# Binder notes: 5-carboxymethyl-2-hydroxymuconate Delta-isomerase

The site on this enzyme is awkward because it asks for several kinds of chemistry at once. Arginines and a lysine give it positive charge, a glutamate adds a negative spot, and loops expose backbone that wants hydrogen-bonding partners. Only a few small greasy patches lie between them. A 63-residue helical minibinder has to satisfy this mixture with few side chains.

The structures and outcomes below are all computed: each effect was called from a structure prediction model's confidence in the interface, and nothing was measured in a lab.

Target sequence: MPHLIVEYSAGLDAQLAIERVLDALGEAAAESGVMQRRDIKLRAIPYSHFRLLDGGDAFVHVTARLLSGRSDAQKLQLSSRLRECLASMLTHVHSISVEIVDMHAPSYLKRLL

Starting binder sequence: SLSSLEGMSPALQALRLKNIYEAALEALAEEKGFESPEEVLAKMSPEEIMEKFMQVAEQWEND

Structure prediction before any mutation:
Amino acid sequence: MPHLIVEYSAGLDAQLAIERVLDALGEAAAESGVMQRRDIKLRAIPYSHFRLLDGGDAFVHVTARLLSGRSDAQKLQLSSRLRECLASMLTHVHSISVEIVDMHAPSYLKRLL
Amino acid sequence: SLSSLEGMSPALQALRLKNIYEAALEALAEEKGFESPEEVLAKMSPEEIMEKFMQVAEQWEND
């Protein structure tokens, strides 16, 4: 596990920056102390159609899915670390948000080669 | 089991061990019906806490 899913507003500059963002998020997560570097899986998906009702023109949202057993304080520390990572790289992006979600451990299965 | 510490910096190793320890105390507090991890430290033996620590460490290795 964990899975880091980046959803973002589409744009040419955003797509080029997203590869660097994925690398930085992977490093920030690996340095958090609540997961193993080798287990981290990241991916990003652009949205061509979106609305921000406060009038903003760009967003990035990260969902970090973890197995249960981490404390609320550990999850907040992780989300704070990821948000700071994004904010430092994406100074022009209107909306940045991060959520930690507990996965259902009894039904989570993986197969690796 | 703590095999994932291999290759980590000393600072990261310390952070991971601290996180496992805090998770173990919180798990014991929940299991015993205590109000806080501080109550675990006051009422449980080091041996009981170490056993839980190793259980959480193994769980995190297999996550």

In the starting model, binder helix 2 lay along target residues 31 to 34. L12 packed on E31, L15 packed on S32 and G33, and the N19 side chain hydrogen-bonded to the backbone of S32 and G33. At the binder's C-terminal end, W60 packed on V34 and R70, the backbone of E61 hydrogen-bonded to Q36, and D63 formed a salt bridge with R70. Near the N-terminus, S4 packed on Q36.

Each trial below was compared with the parent, meaning the best design so far.

## Trial 1: D63Y

The binding call for D63Y against the target was a predicted loss, and a large one. The parent kept D63. This C-terminal aspartate had packed on target M1 and L67, paired with R70, and made backbone hydrogen bonds to M1 and K110. With tyrosine, the model gave no placement that could be trusted. A likely reason is that tyrosine has no negative charge to offer R70.

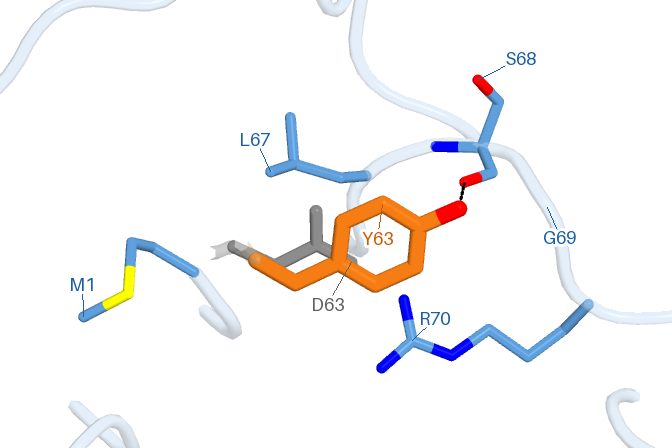
D63Y on the binder, with the old side chain gray, the new one orange and target residues M1, L67 and R70 among those in blue. Each close-up shows one of several predicted models, with close polar atoms joined by dashes; some don't hold up in repeat predictions, and the text doesn't count them.

## Trial 2: E61L

After E61L, the binder was predicted to bind more loosely, so E61 stayed. This helix 4 residue had reached target Q36 through its backbone, not its side chain. The leucine model was too uncertain to show what replaced that bond. Since the side chain made no listed contact, the contacts do not explain the result.

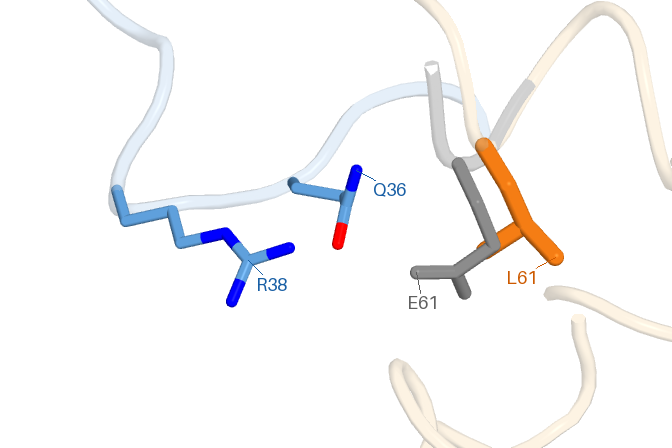
E61L on helix 4 of the binder, near target residues Q36 and R38.

## Trial 3: A14E, L15N and R16Y

These three helix 2 mutations, placed together in the parent, were predicted to shift binding favorably, and all three were carried forward. E14, like A14, had no steady contact. L15 had packed on S32 and G33, whereas N15 hydrogen-bonded to the backbone of S32. R16 had made only glancing contact with the 33–36 loop, and Y16 packed on G33 and M35. Elsewhere, Q59 gained a bond to the S68 backbone and W60 a backbone bond to Q36, while N19 lost its bond to S32. A polar side chain facing exposed backbone and an aromatic ring on the loop may both have helped, but the trial cannot divide the credit.

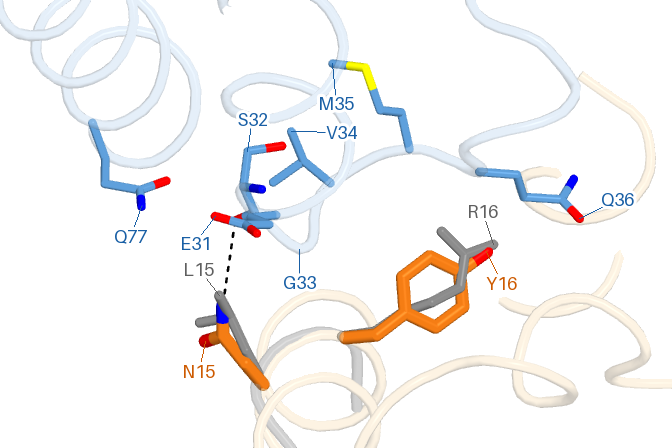
L15N and R16Y on binder helix 2, with target residues S32, G33, M35 and Q36 among those drawn.

## Trial 4: W60F

The binder was altered by W60F, and its predicted grip on the target was thereby loosened by a wide margin. W60 was retained. On helix 4 it had packed on target V34 and R70, with its backbone bonded to Q36. The phenylalanine version had no reliable pose. Phenylalanine is smaller and lacks tryptophan's polar ring N–H, so it probably covered this patch less well.

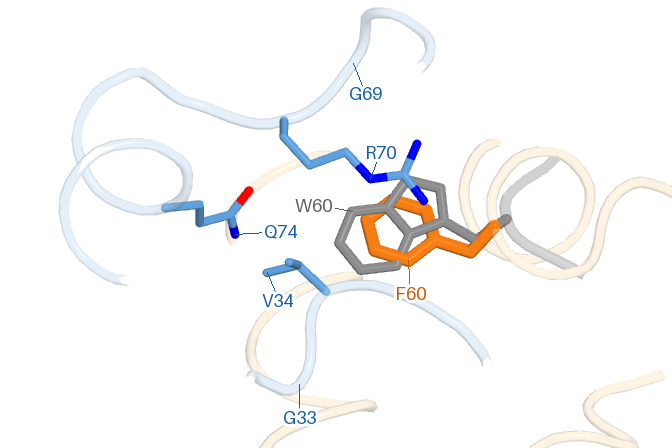
W60F laid onto the earlier design's pose, with target residues V34, R70 and Q74 among those drawn.

## Trial 5: L12G

With L12G, the binder was predicted to bind the target more avidly, and G12 joined the parent. L12 had packed on E31 from helix 2, and G12 only grazed A30, E31 and G33. Around it, the S9 side chain now hydrogen-bonded to E31, N15 bonded to the E31 backbone, and Y16 also packed on Q36. In exchange, N19 lost its packing on V34, Q59 its bond to S68, and W60 its backbone bond to Q36. One inference is that removing a greasy side chain beside a charged glutamate left room for polar partners.

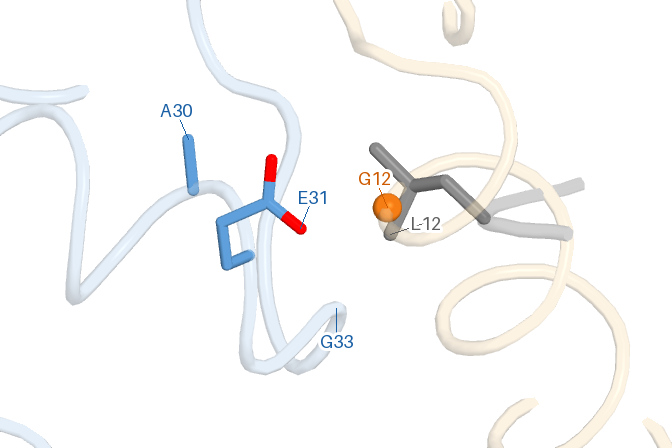
L12G on binder helix 2, near target residues A30, E31 and G33.

## Trial 6: Y16W

Swapping in Y16W was predicted to leave the binder a weaker binder of the target, so Y16 stayed. The tyrosine packed on G33, M35 and Q36, and the tryptophan packed on the same three residues. The contacts therefore give no reason for the drop. They show only that a larger aromatic ring brought no predicted benefit here.

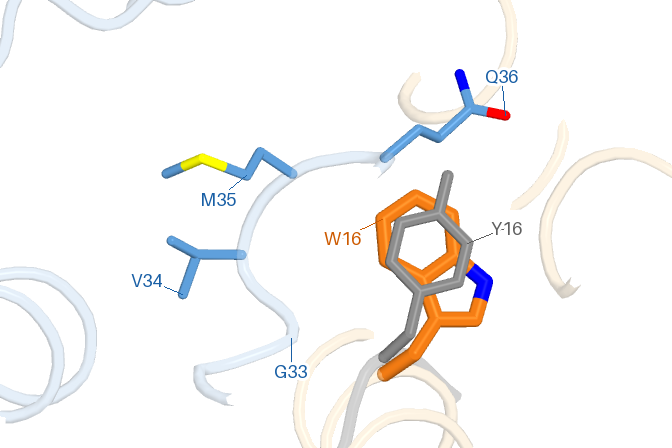
Y16W on binder helix 2, with target residues G33, M35 and Q36 among those drawn.

## Trial 7: W60F in the newer parent

This trial repeated an earlier mutation in a parent that now carried G12, E14, N15 and Y16. The binding call for W60F against the target was again a large predicted loss, and W60 remained. It still packed on V34 and R70 before the change, and the phenylalanine model again lacked a dependable pose. The preference for tryptophan thus held in both backgrounds, in line with its larger, partly polar ring.

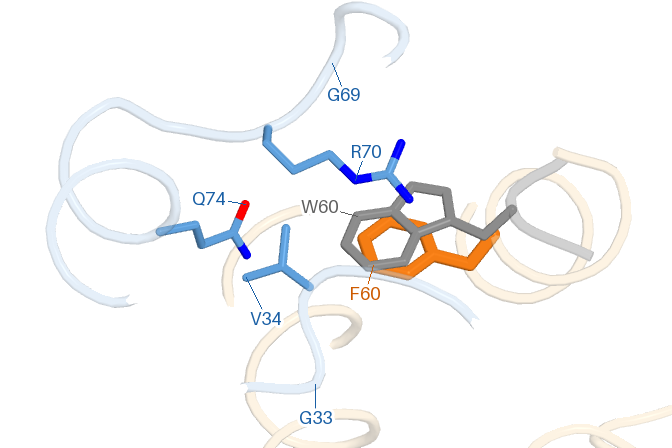
W60F on binder helix 4, with target residues V34, R70 and Q74 among those drawn.

## Trial 8: E6I

After E6I, the binder was predicted to bind more loosely, and E6 was kept. This helix 1 glutamate had made slight contact with target R37, and isoleucine made no steady contact at all. The backbone pairing between D63 and M1 also disappeared. Loss of a negative charge near an arginine is a plausible cause, though the original contact was weak.

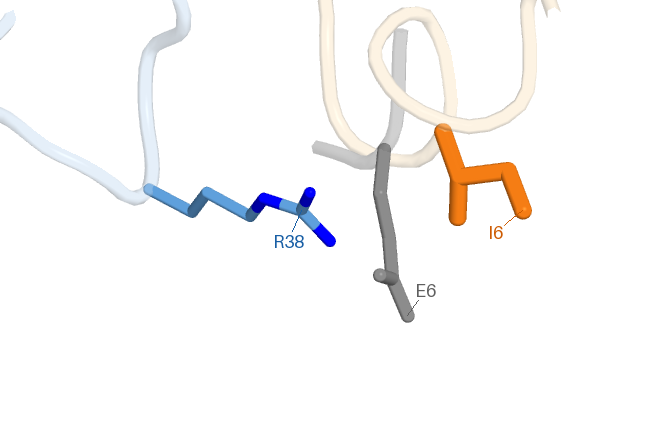
E6I on binder helix 1, near target residue R38.

## Trial 9: G12D, A23L and E61Y

This trio, when placed in the parent, was predicted to shift binding unfavorably and strongly, and none of it was kept. G12 had lightly touched A30, E31 and G33, A23 had brushed G69, and the E61 backbone had bonded to Q36. No trustworthy pose came back. An aspartate at position 12 would put negative charge near E31, which may have hurt, but the three effects cannot be separated.

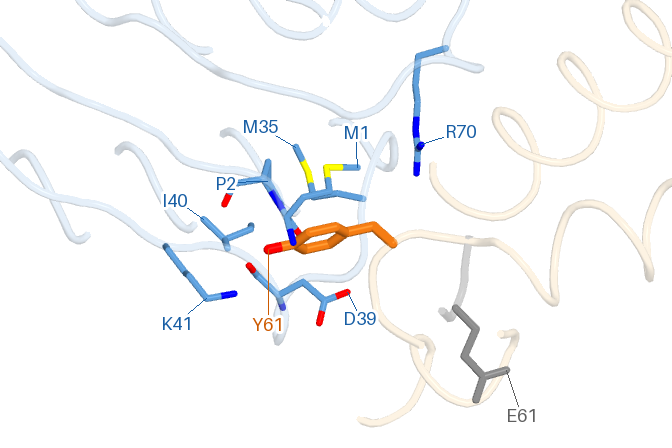
E61Y laid onto the earlier design's pose, with target residues M1, M35, D39 and R70 among those drawn.

## Trial 10: E22G

The binder was altered by E22G, and its predicted grip on the target was thereby much loosened. E22 stayed in the parent. In helix 2 it had only skimmed Q74, and G22 had no steady contact; the D63 backbone pairing with M1 was lost as well. These small contact changes hardly account for so large a drop. Glycine's flexibility within a helix may have contributed.

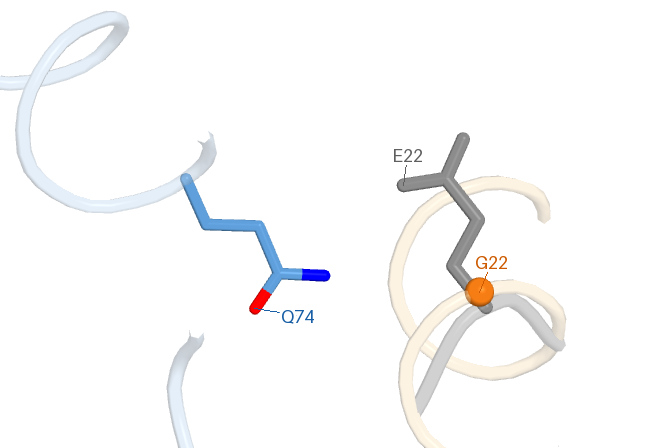
E22G on binder helix 2, near target residue Q74.

## Trial 11: D63G

With D63G, the binder was predicted to bind the target far less avidly, and D63 was retained. The aspartate's packing on M1 and L67, its salt bridge with R70 and its backbone bonds to M1 and K110 were all present beforehand. The glycine model was too unsure to read. Glycine has no side chain with which to pair with R70, which is the likeliest reason.

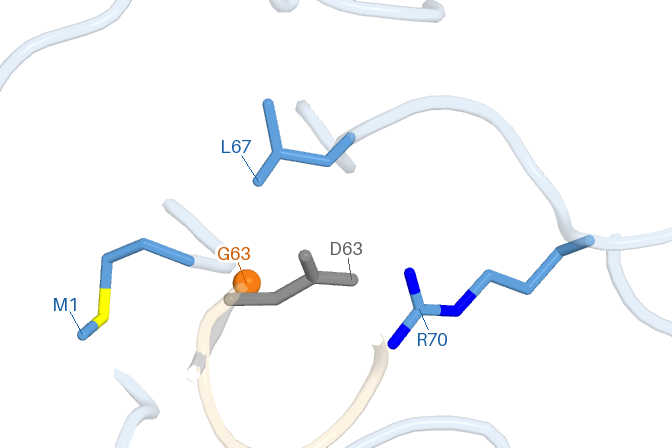
D63G at the binder's C-terminal end, near target residues M1, L67 and R70.

## Trial 12: G7D

Swapping in G7D was predicted to leave the binder a stronger binder of the target, and D7 was carried forward. In the loop after helix 1, G7 had scarcely met R37, while D7 packed on it and formed a salt bridge. S4 exchanged its packing on Q36 for a backbone hydrogen bond to R38. The new pairing of opposite charges probably accounts for the gain.

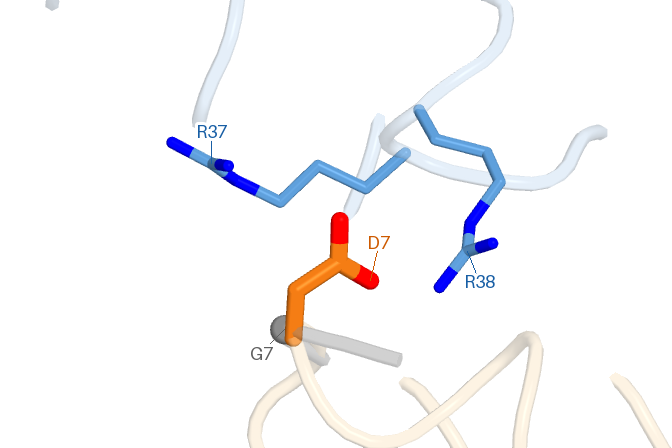
G7D in a binder loop, near target residues R37 and R38.

## Trial 13: A23T

The binding call for A23T against the target was a predicted gain, and T23 entered the parent. A23, on helix 2, had no steady contact, whereas T23 hydrogen-bonded to Q74. M8 also came to pack on R37. The added hydroxyl, a polar group facing a polar glutamine, is the likely source of the improvement.

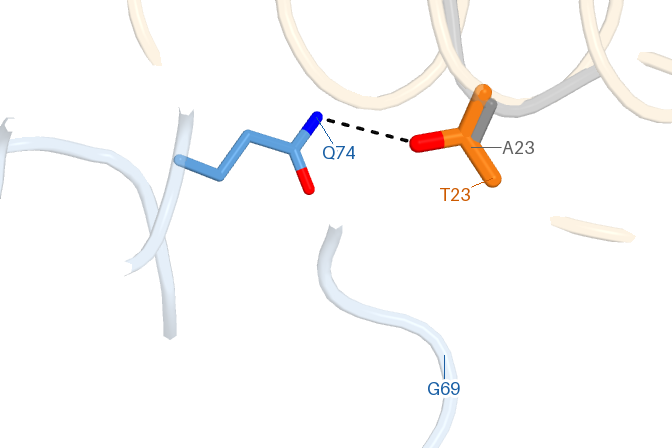
A23T on binder helix 2, near target residues G69 and Q74.

## Trial 14: N19K

After N19K, the binder was predicted to bind much more loosely, so N19 stayed. Its side chain had hydrogen-bonded to the backbone of S32 and G33 and packed on Q74, with its own backbone also bonded to Q74. The lysine version had no pose worth interpreting. Lysine is longer and charged, and probably could not stand in for the compact amide.

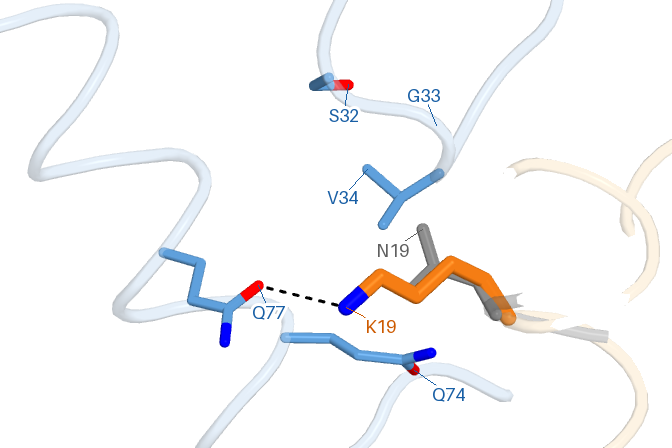
N19K on binder helix 2, with target residues S32, G33 and Q74 among those drawn.

## Trial 15: L5F, T23V and Q59N

These three mutations, when placed in the parent, were predicted to shift binding unfavorably by a large margin, and all were dropped. L5 had lightly touched Q36, T23 had hydrogen-bonded to Q74, and Q59 had no steady contact. The new pose was unreliable. Valine lacks threonine's hydroxyl and so could not keep the Q74 bond, but the blame cannot be assigned to any one change.

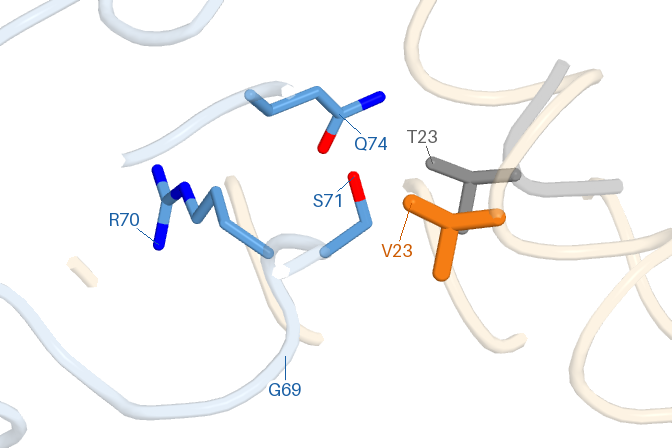
T23V on binder helix 2, with target residues G69, R70 and Q74 among those drawn.

## Trial 16: N19S

The binder was altered by N19S, and its predicted grip on the target was thereby loosened. N19 was kept. Serine held the bond to the G33 backbone, and the residue's own backbone still bonded to Q74, but the bond to S32 and the packing on Q74 were gone. M8 also left R37. Serine's shorter side chain probably could not cover as much as asparagine.

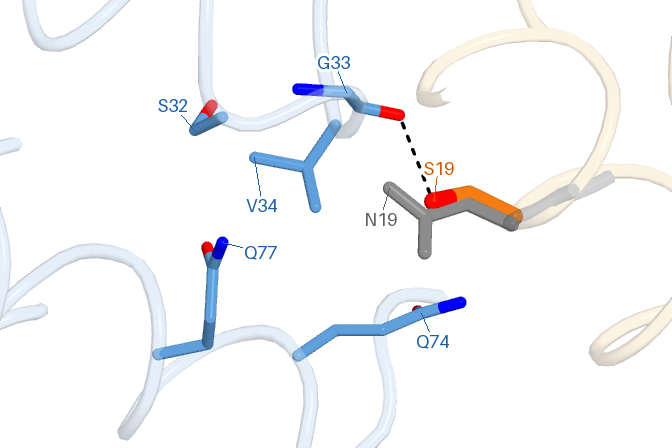
N19S on binder helix 2, with target residues S32, G33 and Q74 among those drawn.

## Trial 17: D7N

With D7N, the binder was predicted to bind the target far less avidly, and D7 remained. The aspartate had packed on R37 and formed a salt bridge with it; asparagine only grazed R37 and R38. S4 regained packing on Q36, but M8 lost R37. Asparagine is close to aspartate in size but uncharged, so the missing charge is the likely reason.

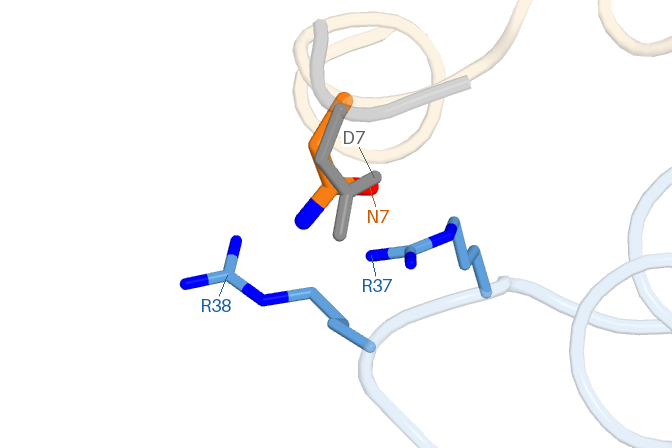
D7N in a binder loop, near target residues R37 and R38.

## The final design

The best design was the parent left by trial 13, with G7D, L12G, A14E, L15N, R16Y and A23T. It was predicted to be far better than the start, with a confident modelled interface.

Final binder sequence: SLSSLEDMSPAGQENYLKNIYETALEALAEEKGFESPEEVLAKMSPEEIMEKFMQVAEQWEND

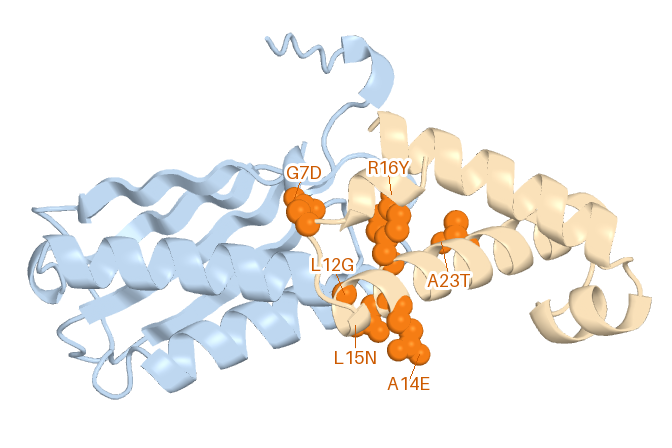
The whole final complex, with the target pale blue, the binder pale orange and side chains that differ from the start shown as orange spheres.

## What this target wants from a binder

The predictions favor negative charge where the target shows arginine. D63 facing R70 outperformed tyrosine and glycine, and D7 facing R37 outperformed glycine and asparagine. E6, also near R37, was preferred to isoleucine, though its contact was slight.

Along target residues 31 to 34, they favor compact polar side chains that can reach backbone. N19 was better than lysine or serine. N15 fits the same pattern, but it arrived with two other mutations. Next to E31, glycine at position 12 was preferred to leucine; aspartate there was tried only within a losing trio.

Aromatic rings suit two places. Position 60 wants tryptophan over V34 and R70, since phenylalanine failed in two parents. At position 16, tyrosine on the 33–36 loop was preferred to tryptophan, while its advantage over arginine was seen only in a group.

Facing Q74, threonine at position 23 was favored over alanine, and the losses with leucine and valine came in mixed trials. E22 and E61 are best left alone, although their contacts do not show why. The predictions advise against removing charge opposite the arginines, trimming W60, or replacing N19.